Mutating a minibinder against a Holliday junction resolvase

The target is a Holliday junction resolvase from Caudoviricetes.

Target sequence: MFLICLDPSLNSYGYAIFDIRNKPKLLNYGHINNNHFETKDEGKKLIHLEMFLSTLRQNYFPHKVVKEEWVNQAGLSGYKLALVHGITNKVFAFSEVEELNNKSFKKDFTGNGSASKEDVENEVKKYSKRIWHKNKELNFLTDDASDSVGIGIHWLVQNEYLPKL

Starting binder sequence: SLFELADDPDITYSEFKRRVRETVRNILVNEKGFDEDDDEFDDFVSLFTKSMILSFMPSLGDKAEEYLDELLDEDN

Predicted structure:
């Protein structure tokens, strides 16, 4: 079984994929990049997200999904995030999906509920030798994948696939 | 799959792009109902192919810089 880990965002949608059939292995991670679309092109951004997420769903089956919890927010940012979670829910409508609260995740994973992306990245790097099968140092140059990998590691620790380091 | 292709150390930009473009085209026609006879269809295929390739850059590893250069040259 695979674990698909998601950090939903309209312009830089984080993802990570673990194989959890044996000792957990990080197979892939990255982000879905919409930054070259114009702000007004939300529909095209959503089509792109759906295409990429559908490719993940099809390639990594059977799977469980773990994602950041959507919290209703006011304003344009809340509206855009609701659209992104709507597309996510559509693609994974027939999947087992678990949501994680962002503040609780950061607090439990890093010791700081207001942890930066760098703090999460540093914590993730402690697990590199236990989870990365390509013998490569984890590289977060695209910057939004560290939270997705962190969400996955946190879930794996909570479910006793990994020891807390 | 596209993720397996991205991992292949021997795959070229042209072949990876061709496979991504094929996937995008199939989704637009067969899942999204786009009319492939529409004058704008090829432009949409090209736009989403670029978007998909950009999203594969982390998976491309050592190939990513070369592929980004190729992708940018096409815009010029």
């Amino acid at each position: 079984m695979f674990l698909i880990c998601l950090d939903p965002s309209l312009n830089s949608y984080g993802y990570a994929i673990f194989d959890i059939r044996n000792k957990p292995k990080l197979l892939n991670y990255g982000h879905i990049n919409n930054n070259h679309f114009e702000t007004k092109d939300e529909g095209k951004k959503l089509i792109h997200l759906e295409m990429f997420l559908s490719t993940l769903r099809q390639n990594y089956f059977p799977h469980k999904v773990v994602k950041e919890e959507w919290v209703n927010q006011a304003g344009l940012s809340g509206y855009k995030l609701a659209l992104v979670h709507g597309i996510t829910n559509k693609v994974f409508a027939f999947s087992e999906v678990e949501e994680l609260n962002n503040k609780s995740f950061k607090k439990d994973f890093t010791g700081n509920g207001s942890a930066s992306k760098e703090d999460v990245e540093n914590e993730v790097k402690k697990y590199s030798k236990r989870i990365w099968h390509k013998n490569k140092e984890l590289n977060f140059l695209t910057d939004d994948a560290s939270d997705s990998v962190g969400i996955g590691i946190h879930w794996l620790v909570q479910n006793e696939y990994l020891p807390k380091l | 799959s596209l993720f397996e292709l991205a991992d292949d150390p021997d795959i070229t930009y042209s072949e990876f792009k061709r496979r991504v473009r094929e996937t995008v085209r199939n989704i637009l026609v067969n899942e999204k109902g786009f009319d492939e006879d529409d004058d704008e269809f090829d432009d949409f295929v090209s736009l989403f192919t670029k978007s998909m390739i950009l999203s594969f850059m982390p998976s491309l590893g050592d190939k990513a810089e070369e592929y980004l250069d190729e992708l940018l040259d096409e815009d010029n």

All structures and binding effects described here are model predictions, not experimental findings.

Trial 1 pairs S to A at position 1 with F to R at position 48. With these in place, the binder is predicted to fall far below the running best, which is the starting design. Binder S1 originally hydrogen-bonds to target N59, while F48, in the binder's third helix, lies against target F37, K44, I47, H48 and M51. The variant has no reliable pose. A charged arginine may suit that largely nonpolar patch poorly, but the two mutations cannot be judged separately.

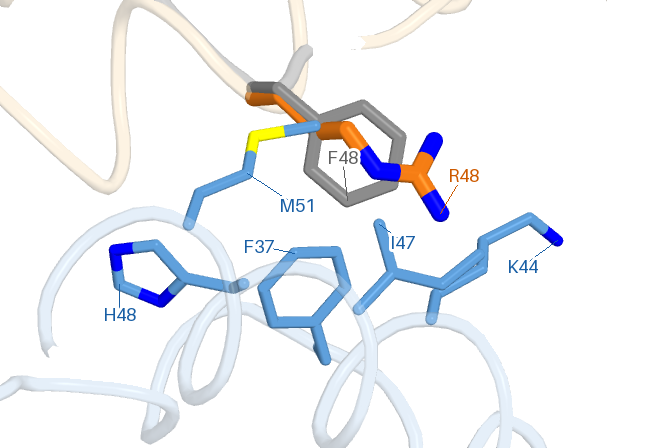
F to R at position 48, overlaid on the earlier pose, with the old side chain gray, the new one orange and target F37, K44, I47, H48 and M51 blue. Dashes in these pictures mark polar contacts in a single prediction; some don't hold up in repeat predictions, and the text doesn't count them.

Trial 2 makes K to F at position 32, and its predicted standing is far above the running best. The lysine, in the binder's second helix, forms a salt bridge with target E50 but also sits near the like charge of target K90. Phenylalanine keeps contact with E50 and adds target I47. Removing repulsion and covering a nonpolar side chain probably outweigh the lost salt bridge. F32 is carried forward.

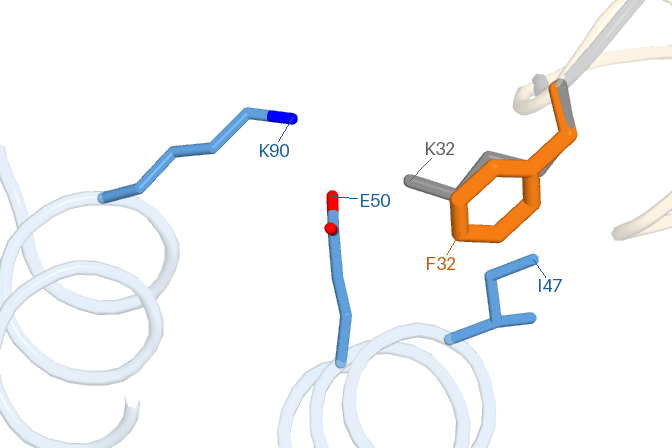
K to F at position 32, with target I47, E50 and K90.

In trial 3, A to V at position 6 reduces predicted binding. The alanine, in the first helix, has no stable target contact, and valine only grazes target N28. Meanwhile binder S59 trades its hydrogen bond to N28 for bonds to target Y15 and the Y29 backbone. The extra bulk may disturb this corner while adding little. A6 stays.

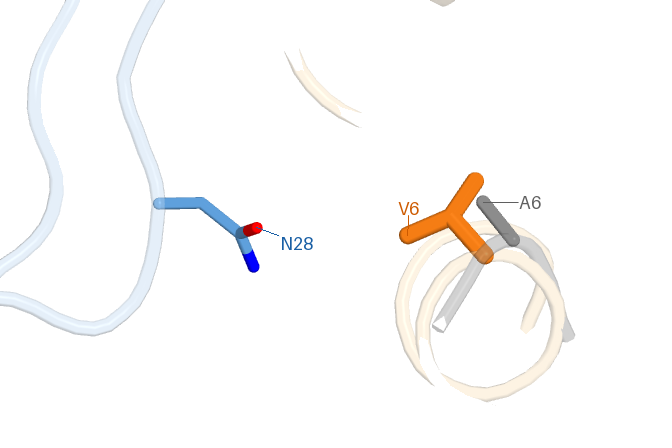
A to V at position 6, with target N28.

Trial 4 combines F to M at position 3 with F to S at position 56. Computationally, this binder does far worse than the running best. Binder F3 reaches from the first helix to target F52, T55, L56, N59 and Y60, among others, and binder F56 also rests on target F52. Without both rings, no dependable pose emerges, although the loss cannot be assigned to either one.

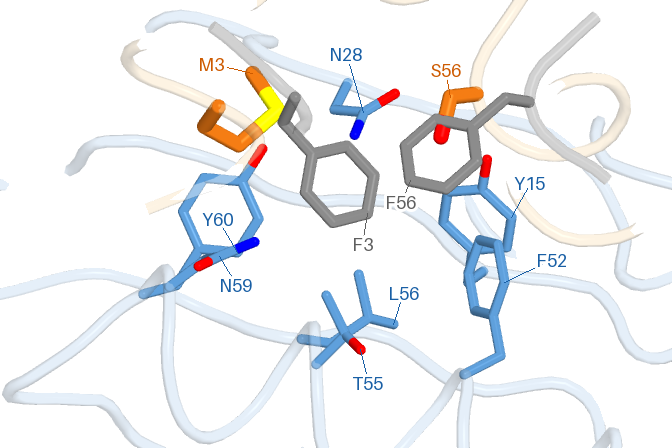
F to M at position 3 and F to S at position 56, with target residues including F52, L56 and Y60.

Trial 5 models F to L at position 3 alone, and it appears to impair binding severely. Again the model cannot place the binder with confidence. Leucine is hydrophobic too, so that property is evidently not enough. The broad, flat ring probably spans the target surface around F52, L56 and Y60 in a way a smaller, branched side chain cannot.

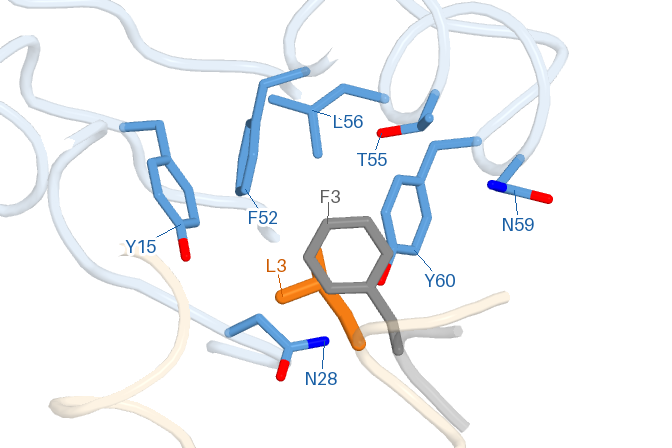
F to L at position 3, with target residues including F52, L56 and Y60.

With trial 6's L to I at position 47, the binder is predicted to underperform the running best by a wide margin. The leucine, in the third helix, touches target F37 and K44, whereas isoleucine keeps only F37. A few contacts form elsewhere, but binder S1 loses its hydrogen bond to target N59, and binder S51 its backbone hydrogen bond with target H48. Isoleucine branches closer to the backbone, which may shift how the helix sits. L47 stays.

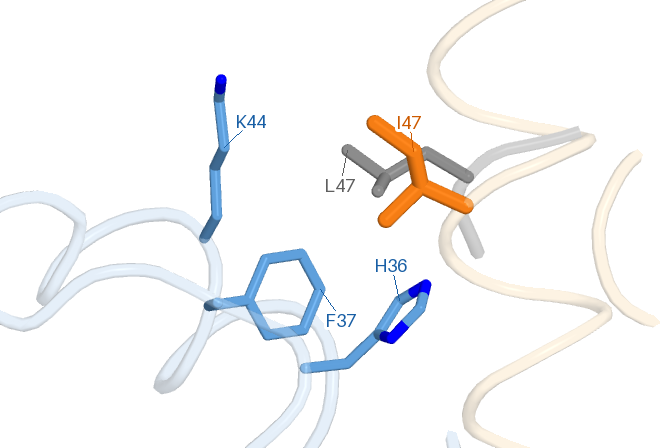
L to I at position 47, with target H36, F37 and K44.

Trial 7 makes S to V at position 59, and its predicted standing is about level with the running best. The serine's hydrogen bond to target N28 gives way to glancing contacts with target Y15, N28 and K134. That bond seems dispensable, but valine brings no advantage, so S59 stays.

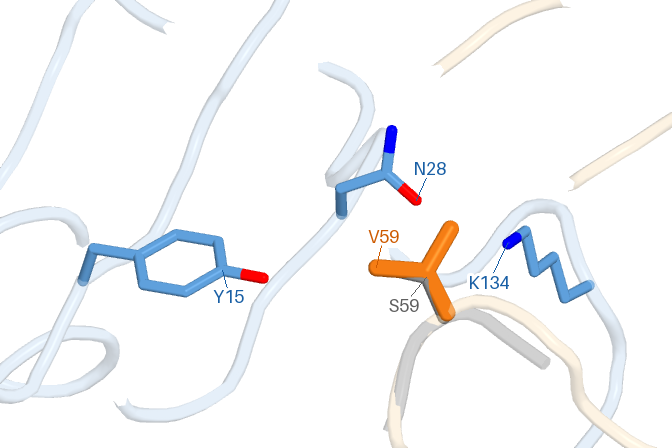
S to V at position 59, with target Y15, N28 and K134.

In trial 8, F to Q at position 48 leaves predicted binding about the same. Glutamine retains the ring's contacts with target F37, H48 and M51, loses I47, and hydrogen-bonds to the target's K44 backbone. Binder F44 also comes to rest on target K44 and I47. These gains may offset the missing ring, so the position need not be aromatic. Without an improvement, F48 stays.

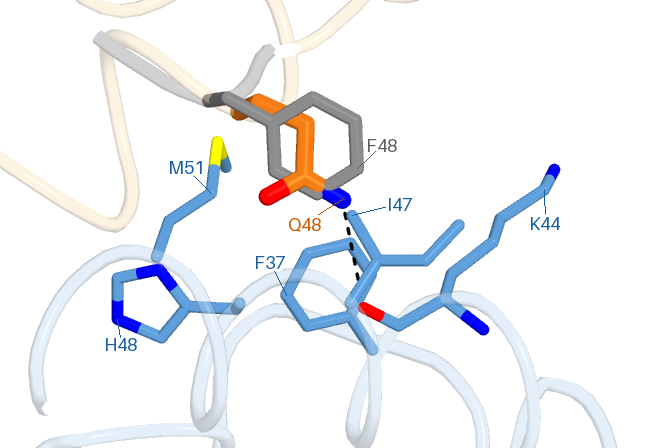
F to Q at position 48, with target F37, K44, I47, H48 and M51.

Trial 9 pairs L to M at position 54 with P to I at position 58, both in the third helix. Computationally, the binder performs comparably to the running best. Methionine lies against target H36 just as leucine does, and isoleucine extends the proline's contact with target G30 to Y29. Elsewhere, binder F3 gains target Y15, while binder S55 loses a hydrogen bond to target H48. The changes may balance out, and neither mutation is kept.

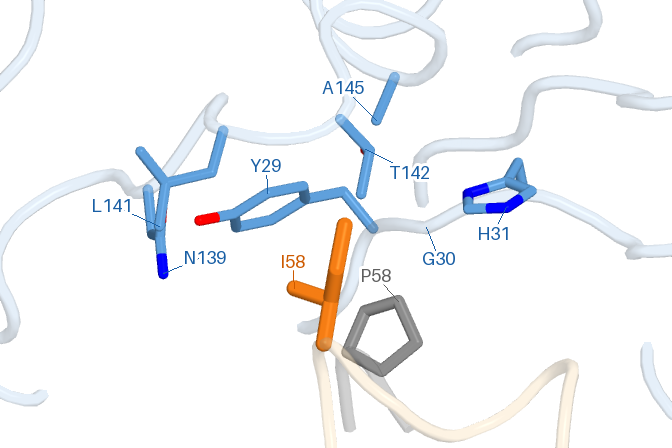
P to I at position 58, with target residues including Y29, G30 and H31.

Trial 10 models F to Y at position 44 together with P to Y at position 58, and the pair appears to enhance binding. Neither ring at position 44 holds a stable target contact. Binder Y58, however, lies along target strand residues Y29, G30 and H31, where proline reaches only G30. This wider coverage is a plausible explanation, though the trial isolates neither mutation. Both are carried forward.

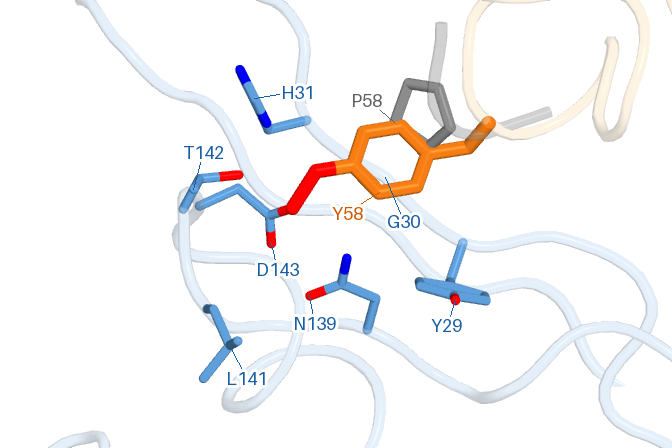
P to Y at position 58, with target residues including Y29, G30 and H31.

With trial 11's Y to D at position 58, the binder is predicted to outperform the running best. Aspartate gives up the ring's packing against target Y29 and H31, keeps G30, and hydrogen-bonds to both the backbone and side chain of H31. Binder F3 also gains target Y15. An exposed strand offers backbone groups for hydrogen bonding, and a short acceptor apparently serves here better than a large ring. D58 is carried forward.

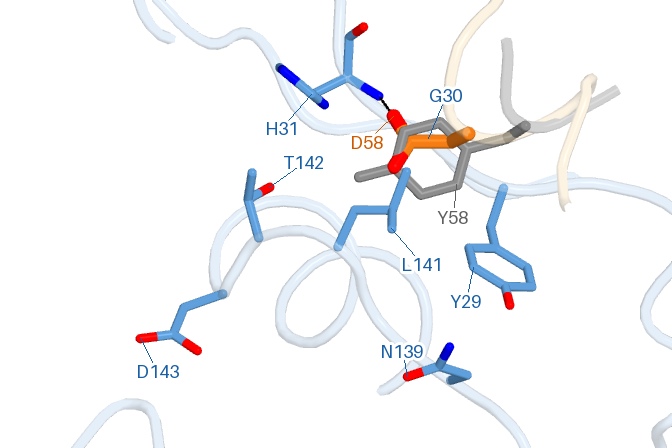
Y to D at position 58, with target residues including Y29, G30 and H31.

Trial 12 makes F to N at position 3, and its predicted standing is far below the running best. The ring's contacts with target Y15, F52, T55, L56, N59 and Y60 all vanish, leaving asparagine against target N28 alone. The salt bridge between binder D7 and target K134 goes too. A short polar side chain seems unable to anchor the first helix, so F3 stays.

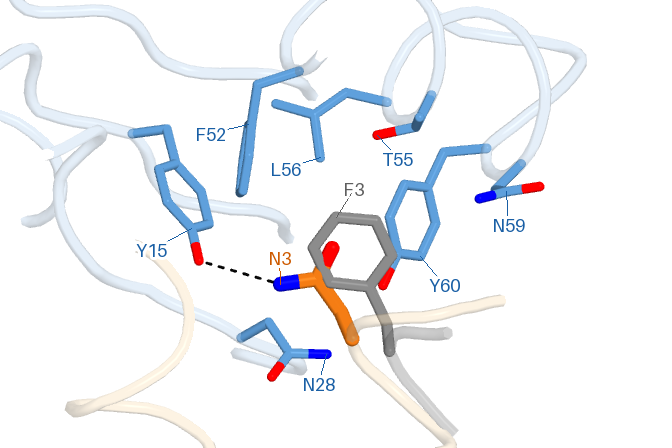
F to N at position 3, with target residues including Y15, N28, F52 and Y60.

In trial 13, M to L at position 52 reduces predicted binding. The methionine reaches from the binder's third helix to H48, M51 and F52 on a target helix, while leucine touches only M51. A long, flexible chain probably follows this surface better than a shorter, branched one. Binder M52 stays.

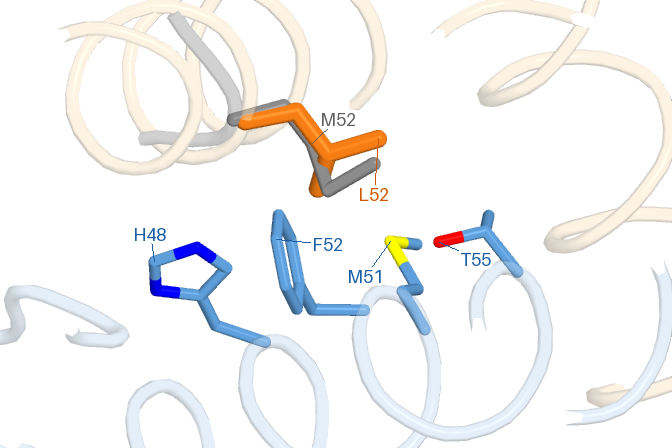
M to L at position 52, with target H48, M51, F52 and T55.

Trial 14 introduces K to H at position 50. Computationally, the binder roughly equals the running best. The lysine has no lasting target contact, and histidine adds one with H36 in a target loop. That extra contact seems to be worth little, and binder K50 stays.

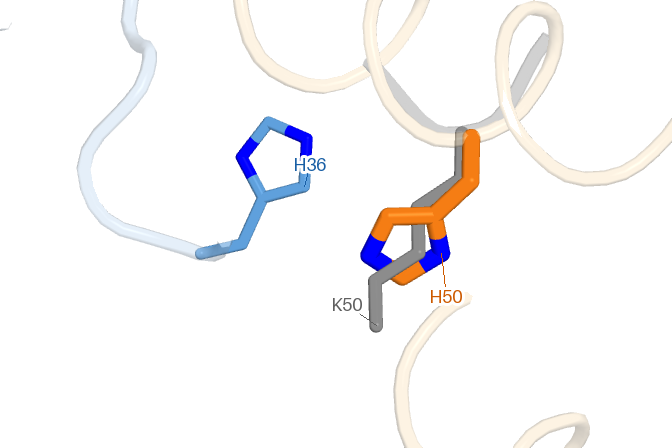
K to H at position 50, with target H36.

Trial 15 models F to Q at position 3 with I to S at position 27, and the pair appears to weaken binding. Glutamine still touches target L56 and Y60 and hydrogen-bonds to target T55 and N59, with a backbone bond to target N28, but it loses Y15 and F52. Those bonds may explain why the drop is milder than for the other replacements of F3. Serine, in the second helix, still meets target M51, with less nonpolar surface than isoleucine offers. Either mutation could contribute to the loss, and neither is kept.

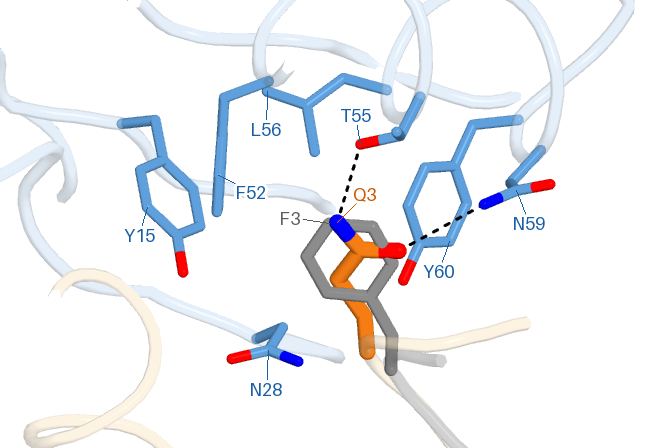
F to Q at position 3, with target residues including N28, T55, L56, N59 and Y60.

With trial 16's F to L at position 48, the binder is predicted to underperform the running best. Leucine keeps target I47, H48 and M51 but loses K44. Phenylalanine packs against that residue and glutamine bonds to its backbone, so reaching target K44 may matter more than hydrophobicity alone. F48 stays.

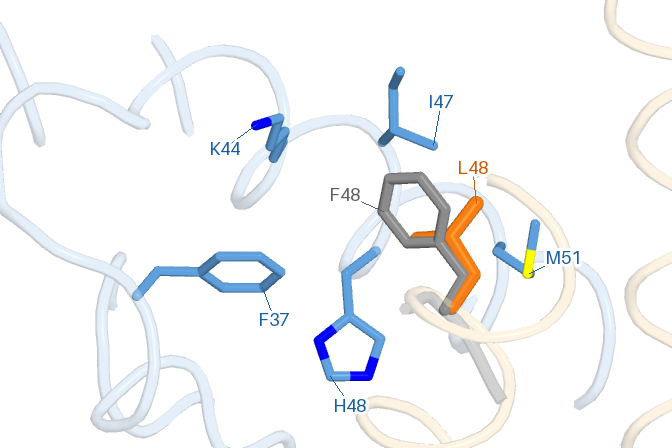
F to L at position 48, with target F37, K44, I47, H48 and M51.

Trial 17 makes M to T at position 57, and its predicted standing is below the running best. The methionine only brushes target L141, and threonine has no stable target contact. Next door, binder D58 gains contact with target Y29 but loses both hydrogen bonds to H31, and binder S55 loses its bond to target H48. Methionine may therefore help indirectly, by holding this part of the third helix in position. M57 stays.

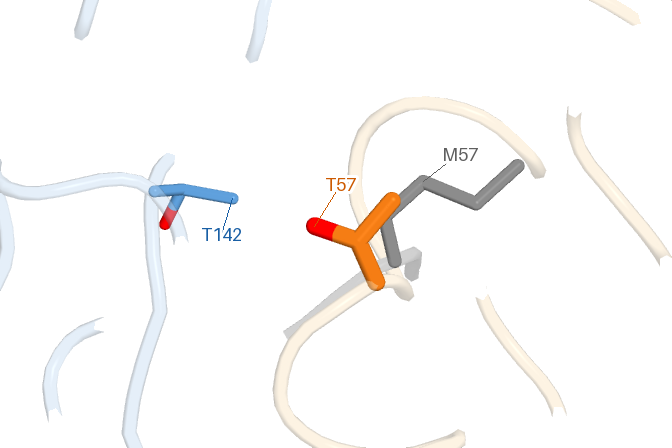
M to T at position 57, with target T142.

The overall best is the design from trial 11, which has a confident modeled interface and is predicted to bind far better than the start. It carries K to F at position 32, F to Y at position 44 and P to D at position 58.

Final binder sequence: SLFELADDPDITYSEFKRRVRETVRNILVNEFGFDEDDDEFDDYVSLFTKSMILSFMDSLGDKAEEYLDELLDEDN

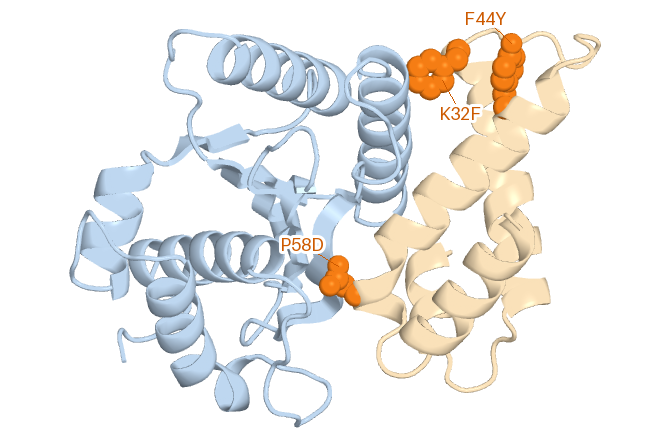
The final complex, with the target pale blue, the binder pale orange and side chains that differ from the start as orange spheres.

For this target, the predictions favor well-fitted nonpolar side chains along the helix running from K44 to N59. On the binder, that means phenylalanine at position 3 against target F52, L56 and Y60, phenylalanine at 32 beside target I47 and E50, leucine at 47 against target F37 and K44, and methionine at 52 across target H48, M51 and F52. Binder position 48 accepts phenylalanine or glutamine, both of which reach target K44. At the target strand, the predictions favor aspartate at binder position 58, hydrogen-bonded to H31, with methionine retained at 57.

They argue against replacing binder F3, placing a positive charge near target K90, or using valine at binder position 6. They also disfavor seemingly conservative swaps that lose contacts, namely isoleucine at binder position 47 and leucine at 48 or 52. Binder positions 50 and 59 appear more forgiving.